# A minibinder on a Sel1 repeat protein

The binder covered a largely helical surface of a Sel1 repeat family protein from Deinococcus, where a patch of aromatic side chains lay between positively charged residues. All structures and outcomes described here were computed, and none was measured.

Target sequence: MKVWVGFLLLLGSAQAESLSDLREAAVQSKPAVQFQLAMQYDLLGFPANAQYWLFRAARGGSGTAQYNLYQRYRTGKTVQQNPQKALRWLKAAACSGLVNAQTQLALELETQDPVQAYLWLLQASKQNYPAALTALEKLQPTIQPLLPTGTETLPLPCSRPT

Starting design, 89 residues: DVEEMVKKFAEAQTDDEVDAFLKGIVKDEGEAAVEVVKKMSMEEKKDLLQDYIMGAIYEEDDDDEEGFSPASYRRVIRRLKREAKELAE

The binder's third helix rested on target Phe46. Its fourth helix ran from target Arg23 across Tyr52 and Phe55, and the acidic loop that followed reached target Lys85, Arg88 and Trp89. Every change below was made in the binder, on the best design so far, called the working design.

## 1. D63N

Binder Asp63, in the acidic loop, lay against target Lys85. Carrying D63N, the binder was predicted to bind more strongly, and this candidate became the working design. Asn63 only grazed target Arg88, so contacts did not explain the gain. Removing a charge may have eased repulsion within the loop.

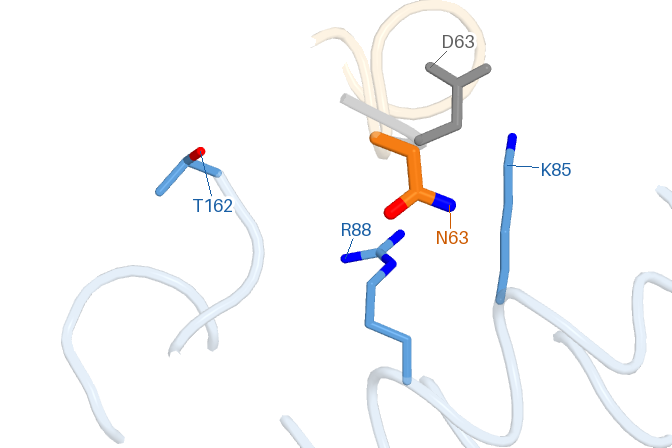
D63N near target Lys85, Arg88 and Thr162, with the old side chain gray, the new one orange and target residues blue. Only one of the repeated predictions is pictured each time, with dashes for its possible hydrogen bonds; the text counts only contacts that most of the models share.

## 2. E3S, E43R and D61E

Binder Glu3 hydrogen-bonded to target Tyr52, Glu43 had no stable contact, and Asp61 brushed target Arg59. When these changes were introduced, predicted binding held steady, and they were not kept. Ser3 lost the hydrogen bond, while Arg43 formed a salt bridge with target Glu24. Gains and losses may have cancelled.

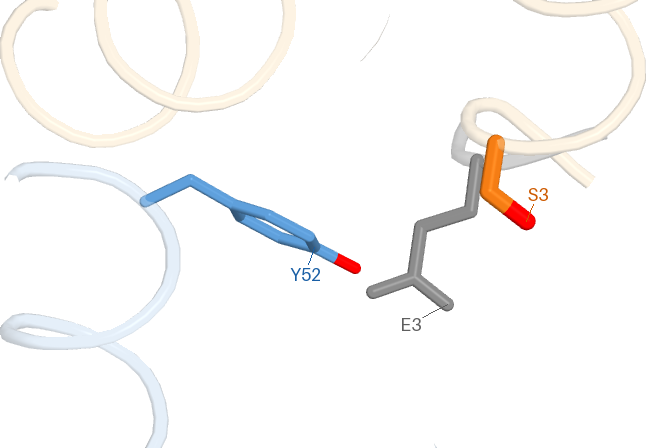
E3S beside target Tyr52.

## 3. L48V

Binder Leu48, in the fourth helix, packed against target Tyr41, Phe46 and Asn49. The L48V candidate matched the working design in modelled binding and was set aside. Valine retained only a backbone hydrogen bond to target Asn49, suggesting that leucine's extra reach was dispensable.

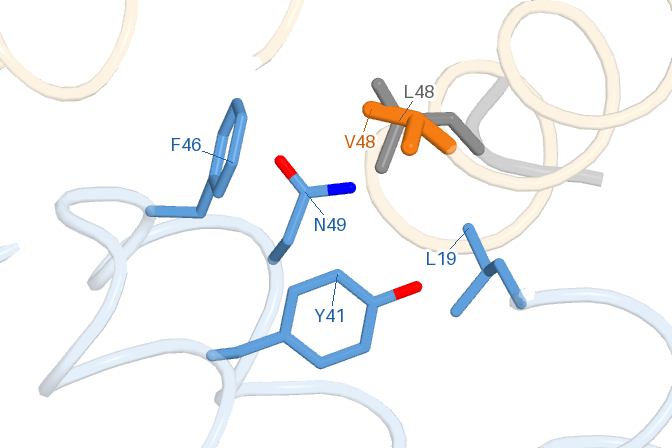
L48V among target Leu19, Tyr41, Phe46 and Asn49.

## 4. Y52S

Binder Tyr52, a helical turn further on, rested on target Ala48. The Y52S candidate was expected to bind far more weakly and was dropped. Serine hydrogen-bonded to target Asn49, but the binder shifted and lost contacts with target Phe55, Val79 and Gln80. The ring's bulk had probably helped seat the helix.

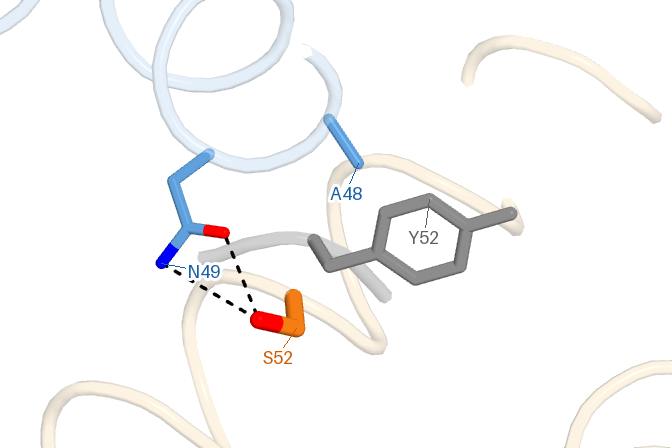
Y52S beside target Ala48 and Asn49.

## 5. E59A

Binder Glu59, late in the fourth helix, packed against target Phe55 and Val79 and hydrogen-bonded to the backbone of Gln80. With E59A, the candidate was predicted to be a stronger binder, and it became the working design. Alanine only skimmed target Thr78 and Val79, but the binder resettled, bringing its Asp51 against target Asn49 and its Asp64 into a hydrogen bond with target Trp89. Holding a charge against nonpolar groups may have cost more than glutamate's hydrogen bond repaid.

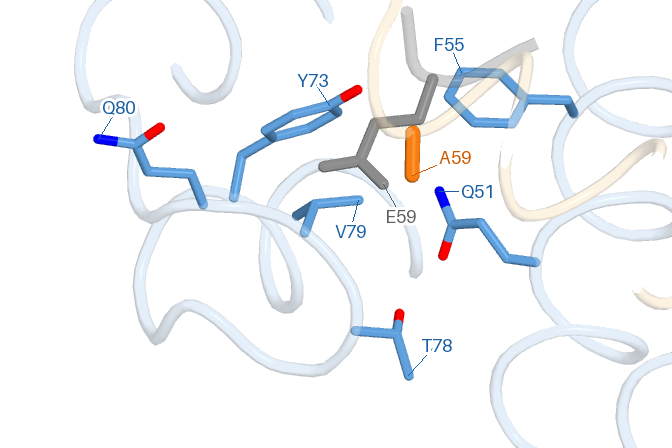
E59A near target Phe55, Thr78, Val79 and Gln80.

## 6. Q50F and G55D

In the fourth helix, binder Gln50 grazed target Arg23, and Gly55 lightly met target Ala48, Gln51 and Tyr52. With both changes, computed binding declined sharply, and the pair was discarded. The candidate could not be placed reliably on the target. Aspartate may have crowded the space over glycine, though neither change was tested alone.

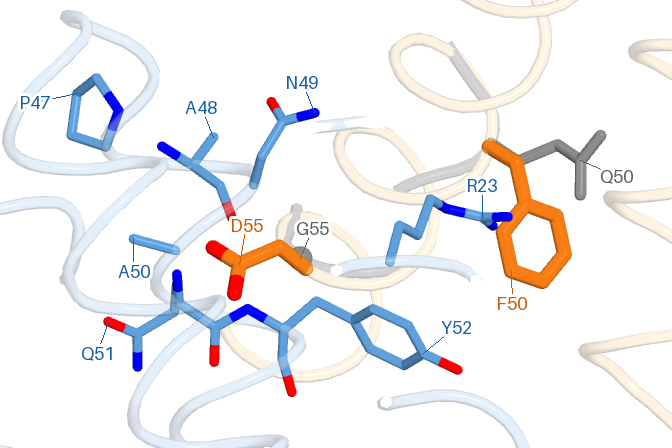
G55D and Q50F, laid onto the earlier pose, near target Arg23, Ala48, Gln51 and Tyr52.

## 7. D62Q and E66Q

In the loop, binder Asp62 made a backbone hydrogen bond to target Lys85, while Glu66 had no lasting contact. This candidate equalled the working design in predicted binding and was not adopted. Neither glutamine engaged the target, so these two charges apparently mattered little.

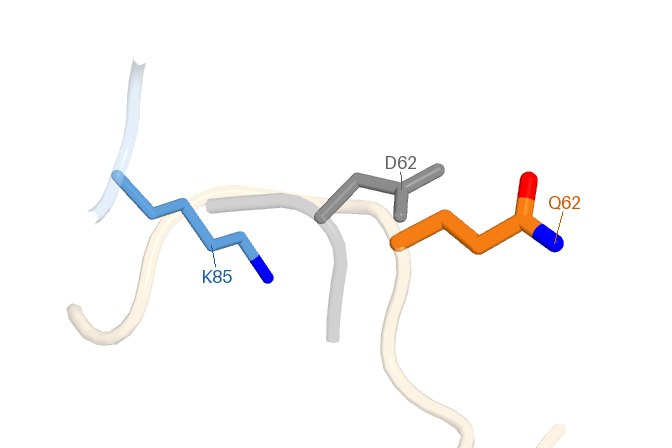
D62Q beside target Lys85.

## 8. M54V

Binder Met54, midway along the fourth helix, packed against target Tyr52. The M54V candidate was expected to bind much more weakly and was rejected. No dependable binding arrangement emerged. Valine, short and branched near the backbone, probably could not follow the ring as flexible methionine did, and it is also less suited to helices.

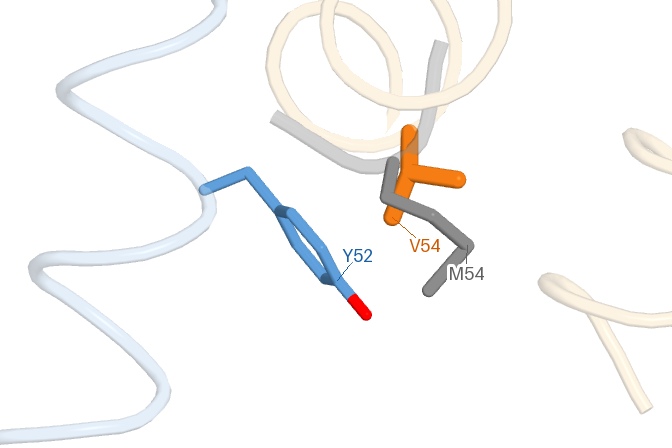
M54V beside target Tyr52.

## 9. L48M, G55Y and D64M

Binder Leu48 contacted target Tyr41 and Phe46, and Gly55 lay close to target Ala48, Gln51 and Tyr52. Binder Asp64 formed a salt bridge with target Arg88 and a hydrogen bond with Trp89. Carrying all three changes, the binder was predicted to be far weaker, and none was retained.

Met48 kept target Phe46 but lost Tyr41, Tyr55 reached target Ala48, Gln51 and Thr78, and Met64 traded its polar partners for target Gln51 and Phe55. Added bulk at binder position 55 was again a suspect, as was the lost salt bridge.

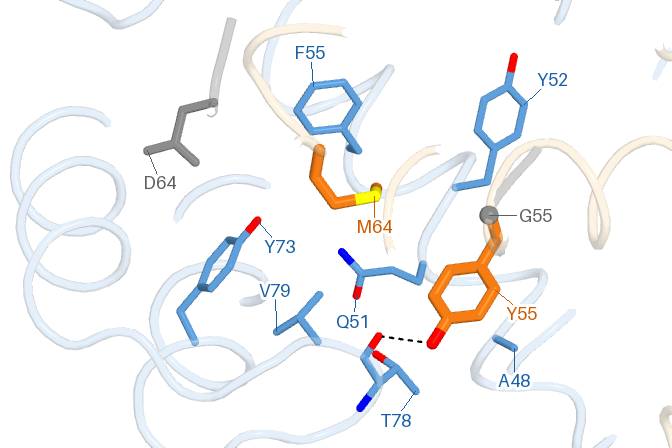
D64M and G55Y near target Ala48, Gln51, Phe55 and Thr78, with the old binder laid onto the new pose.

## 10. D61F

Binder Asp61, ending the fourth helix, hydrogen-bonded through the backbone to target Lys85. When D61F was introduced, modelled binding stayed level, and the working design stood. Phenylalanine merely brushed that lysine, apparently finding no surface to bury against.

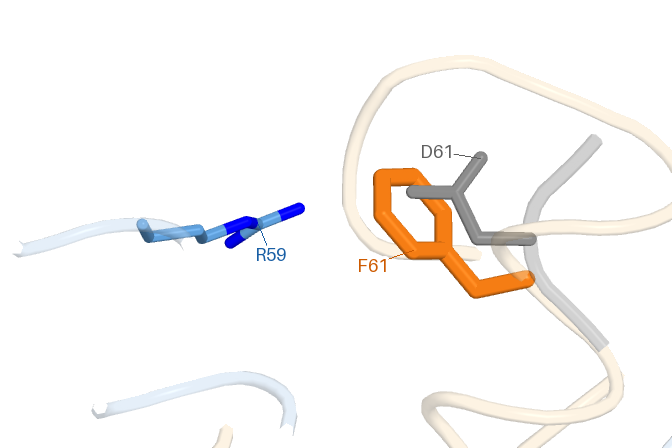
D61F near target Arg59.

## 11. Q50W

Binder Gln50 had only a glancing contact with target Arg23. The Q50W candidate rivalled the working design in computed binding but did not replace it. Tryptophan packed against target Tyr52, while binder Asp51 lost its packing there, perhaps an even exchange. This tolerance of a large ring pointed toward G55D as the likelier problem in candidate 6.

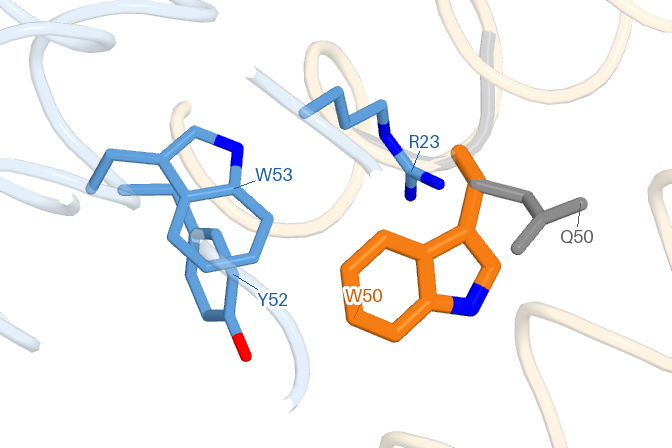
Q50W among target Arg23, Tyr52 and Trp53.

## 12. K39I, E44P and D64S

Binder Lys39, in the third helix, touched target Gly12 and Ser13. Binder Glu44, in the fourth, touched target Ser20, and Asp64 held target Arg88 and Trp89. This candidate was expected to bind far less tightly and was abandoned. Its position on the target was uncertain. Proline may have disturbed the helix, and serine could not form a salt bridge, but the effects were not separable.

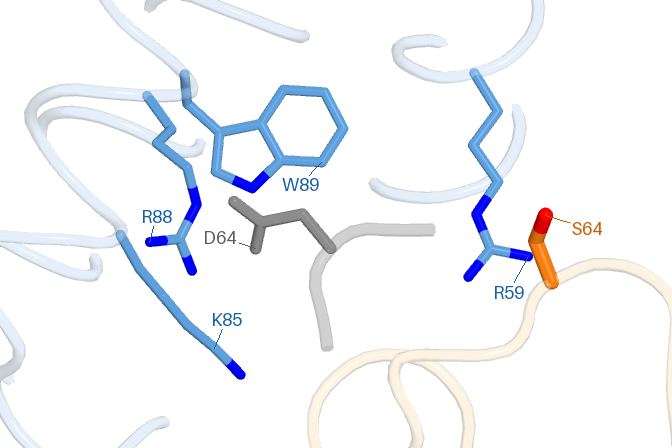
D64S, laid onto the earlier pose, near target Arg59, Lys85, Arg88 and Trp89.

## 13. E31G, A32R and E43K

Binder Ala32, in the third helix, grazed target Leu44, while Glu31 and Glu43 had no persistent partners. Carrying these changes, the candidate was predicted to bind more strongly and became the working design. Arg32 lay along target Leu44 and hydrogen-bonded to the backbone of Leu43, while Gly31 and Lys43 stayed clear. The new contacts were a plausible cause, although the binder's net charge also became less negative.

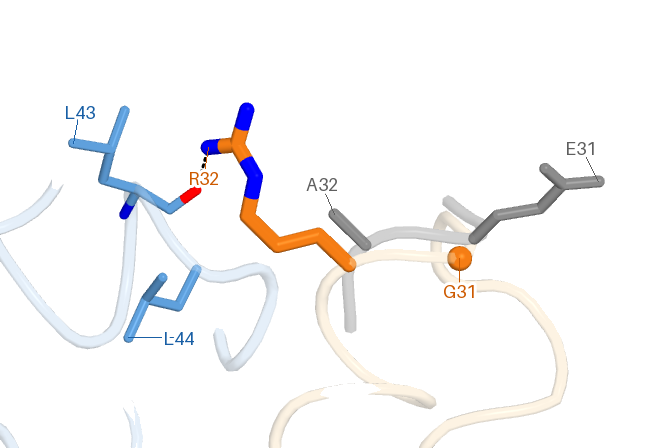
A32R and E31G near target Leu43 and Leu44.

## 14. G24A and Y58L

Binder Gly24, in the second helix, made no regular contact, while Tyr58, in the fourth, packed against target Tyr52 and Phe55. When both were changed, predicted binding improved, and both were carried forward. Leu58 kept the two rings and added target Gln51. Binder Phe68 settled on the same rings, and Glu65 took over the salt bridge to target Arg88 from Asp64. Leucine may have made room for the loop, while Ala24 may have steadied its own helix.

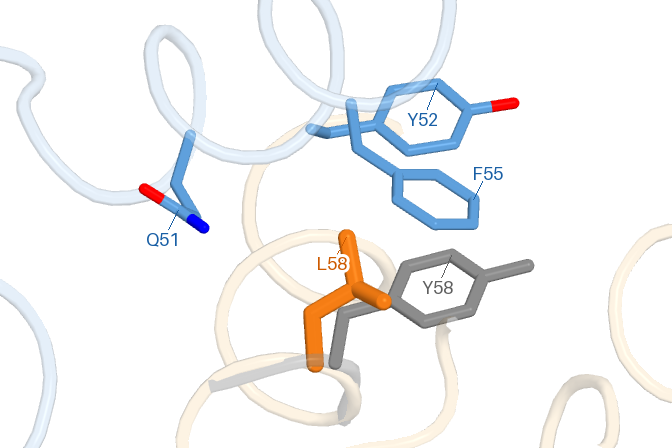
Y58L against target Gln51, Tyr52 and Phe55.

## 15. R32L, D62N and E65D

Binder Arg32 engaged target Leu43 and Leu44, Asp62 now had no stable partner, and Glu65 paired with target Arg88 and touched Thr162. The candidate matched the working design in modelled binding and was not kept. Leu32 packed against target Leu11 and Leu44, Asn62 remained free, and Asp65 paired with target Lys85 instead. The replacement contacts seemed to compensate.

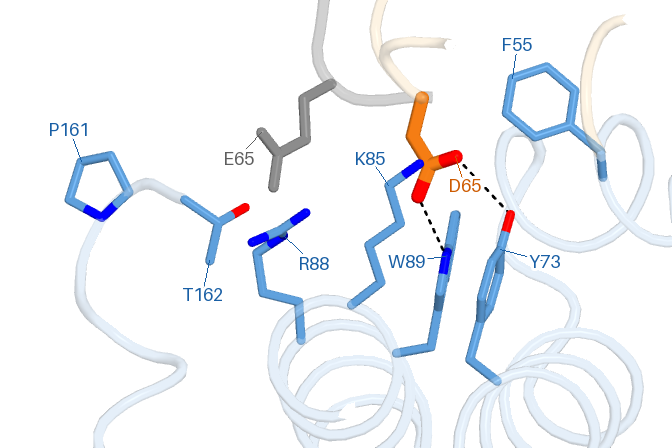
E65D near target Lys85, Arg88, Trp89 and Thr162.

## 16. M54I, L58F and E65D

Binder Met54 lay on target Tyr52, Leu58 on target Gln51, Tyr52 and Phe55, and Glu65 paired with target Arg88. This candidate was expected to bind more weakly and was not taken forward. Ile54 still met target Tyr52, but Phe58 kept only target Phe55, Asp65 made no salt bridge, and binder Phe68 left both rings. Disruption of this nonpolar cluster was a likely cause, though no single change could be blamed.

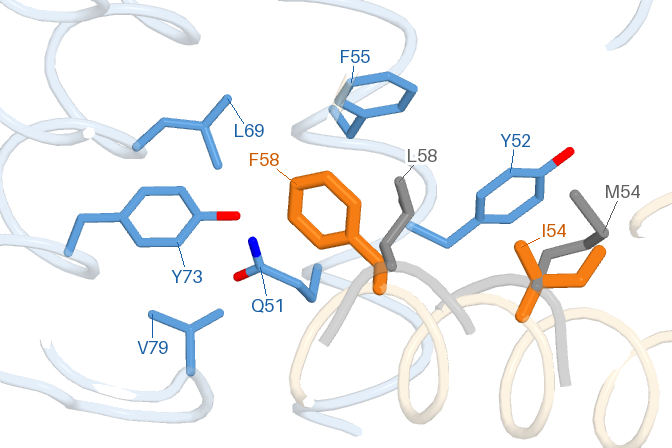
L58F and M54I near target Gln51, Tyr52 and Phe55.

## What the target favored

Candidate 14 was the best overall, predicted with a confident interface and far stronger binding than the start. It carried G24A, E31G, A32R, E43K, Y58L, E59A and D63N.

Final design: DVEEMVKKFAEAQTDDEVDAFLKAIVKDEGGRAVEVVKKMSMKEKKDLLQDYIMGAILAEDDNDEEGFSPASYRRVIRRLKREAKELAE

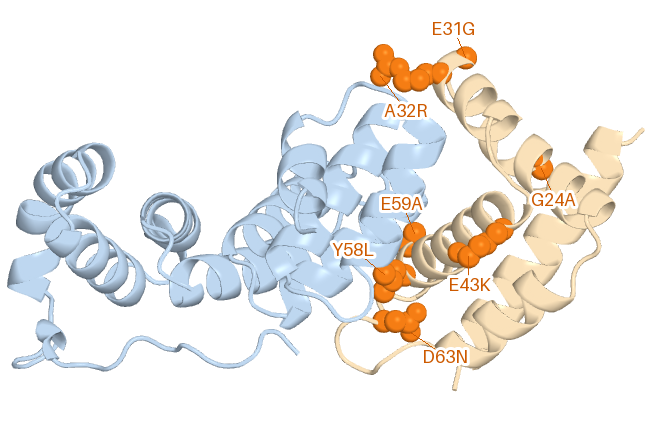
The final complex, with the target pale blue, the binder pale orange and side chains differing from the start as orange spheres.

The predictions favored nonpolar cover for the target's aromatic residues: binder Ala33, Val36, Val37 and Leu48 on target Phe46, and binder Met54, Leu58 and Phe68 on the patch formed by target Tyr52 and Phe55. They also favored a bulky binder Tyr52 over target Ala48, a small Ala59 beside target Val79, a neutral Asn63, and a long side chain at binder position 32 along target Leu44.

Acidic residues appeared useful where they had partners. Binder Asp47 and Asp51 paired with target Arg23, although neither was varied, and a loop carboxylate met target Arg88. Binder positions 50, 61 and 62 were tolerant.

The predictions argued most clearly against serine at binder position 52 and valine at 54. On weaker evidence, from combined changes, they also favored keeping Gly55, avoiding proline at 44, and leaving the loop an acidic partner for the target's basic edge.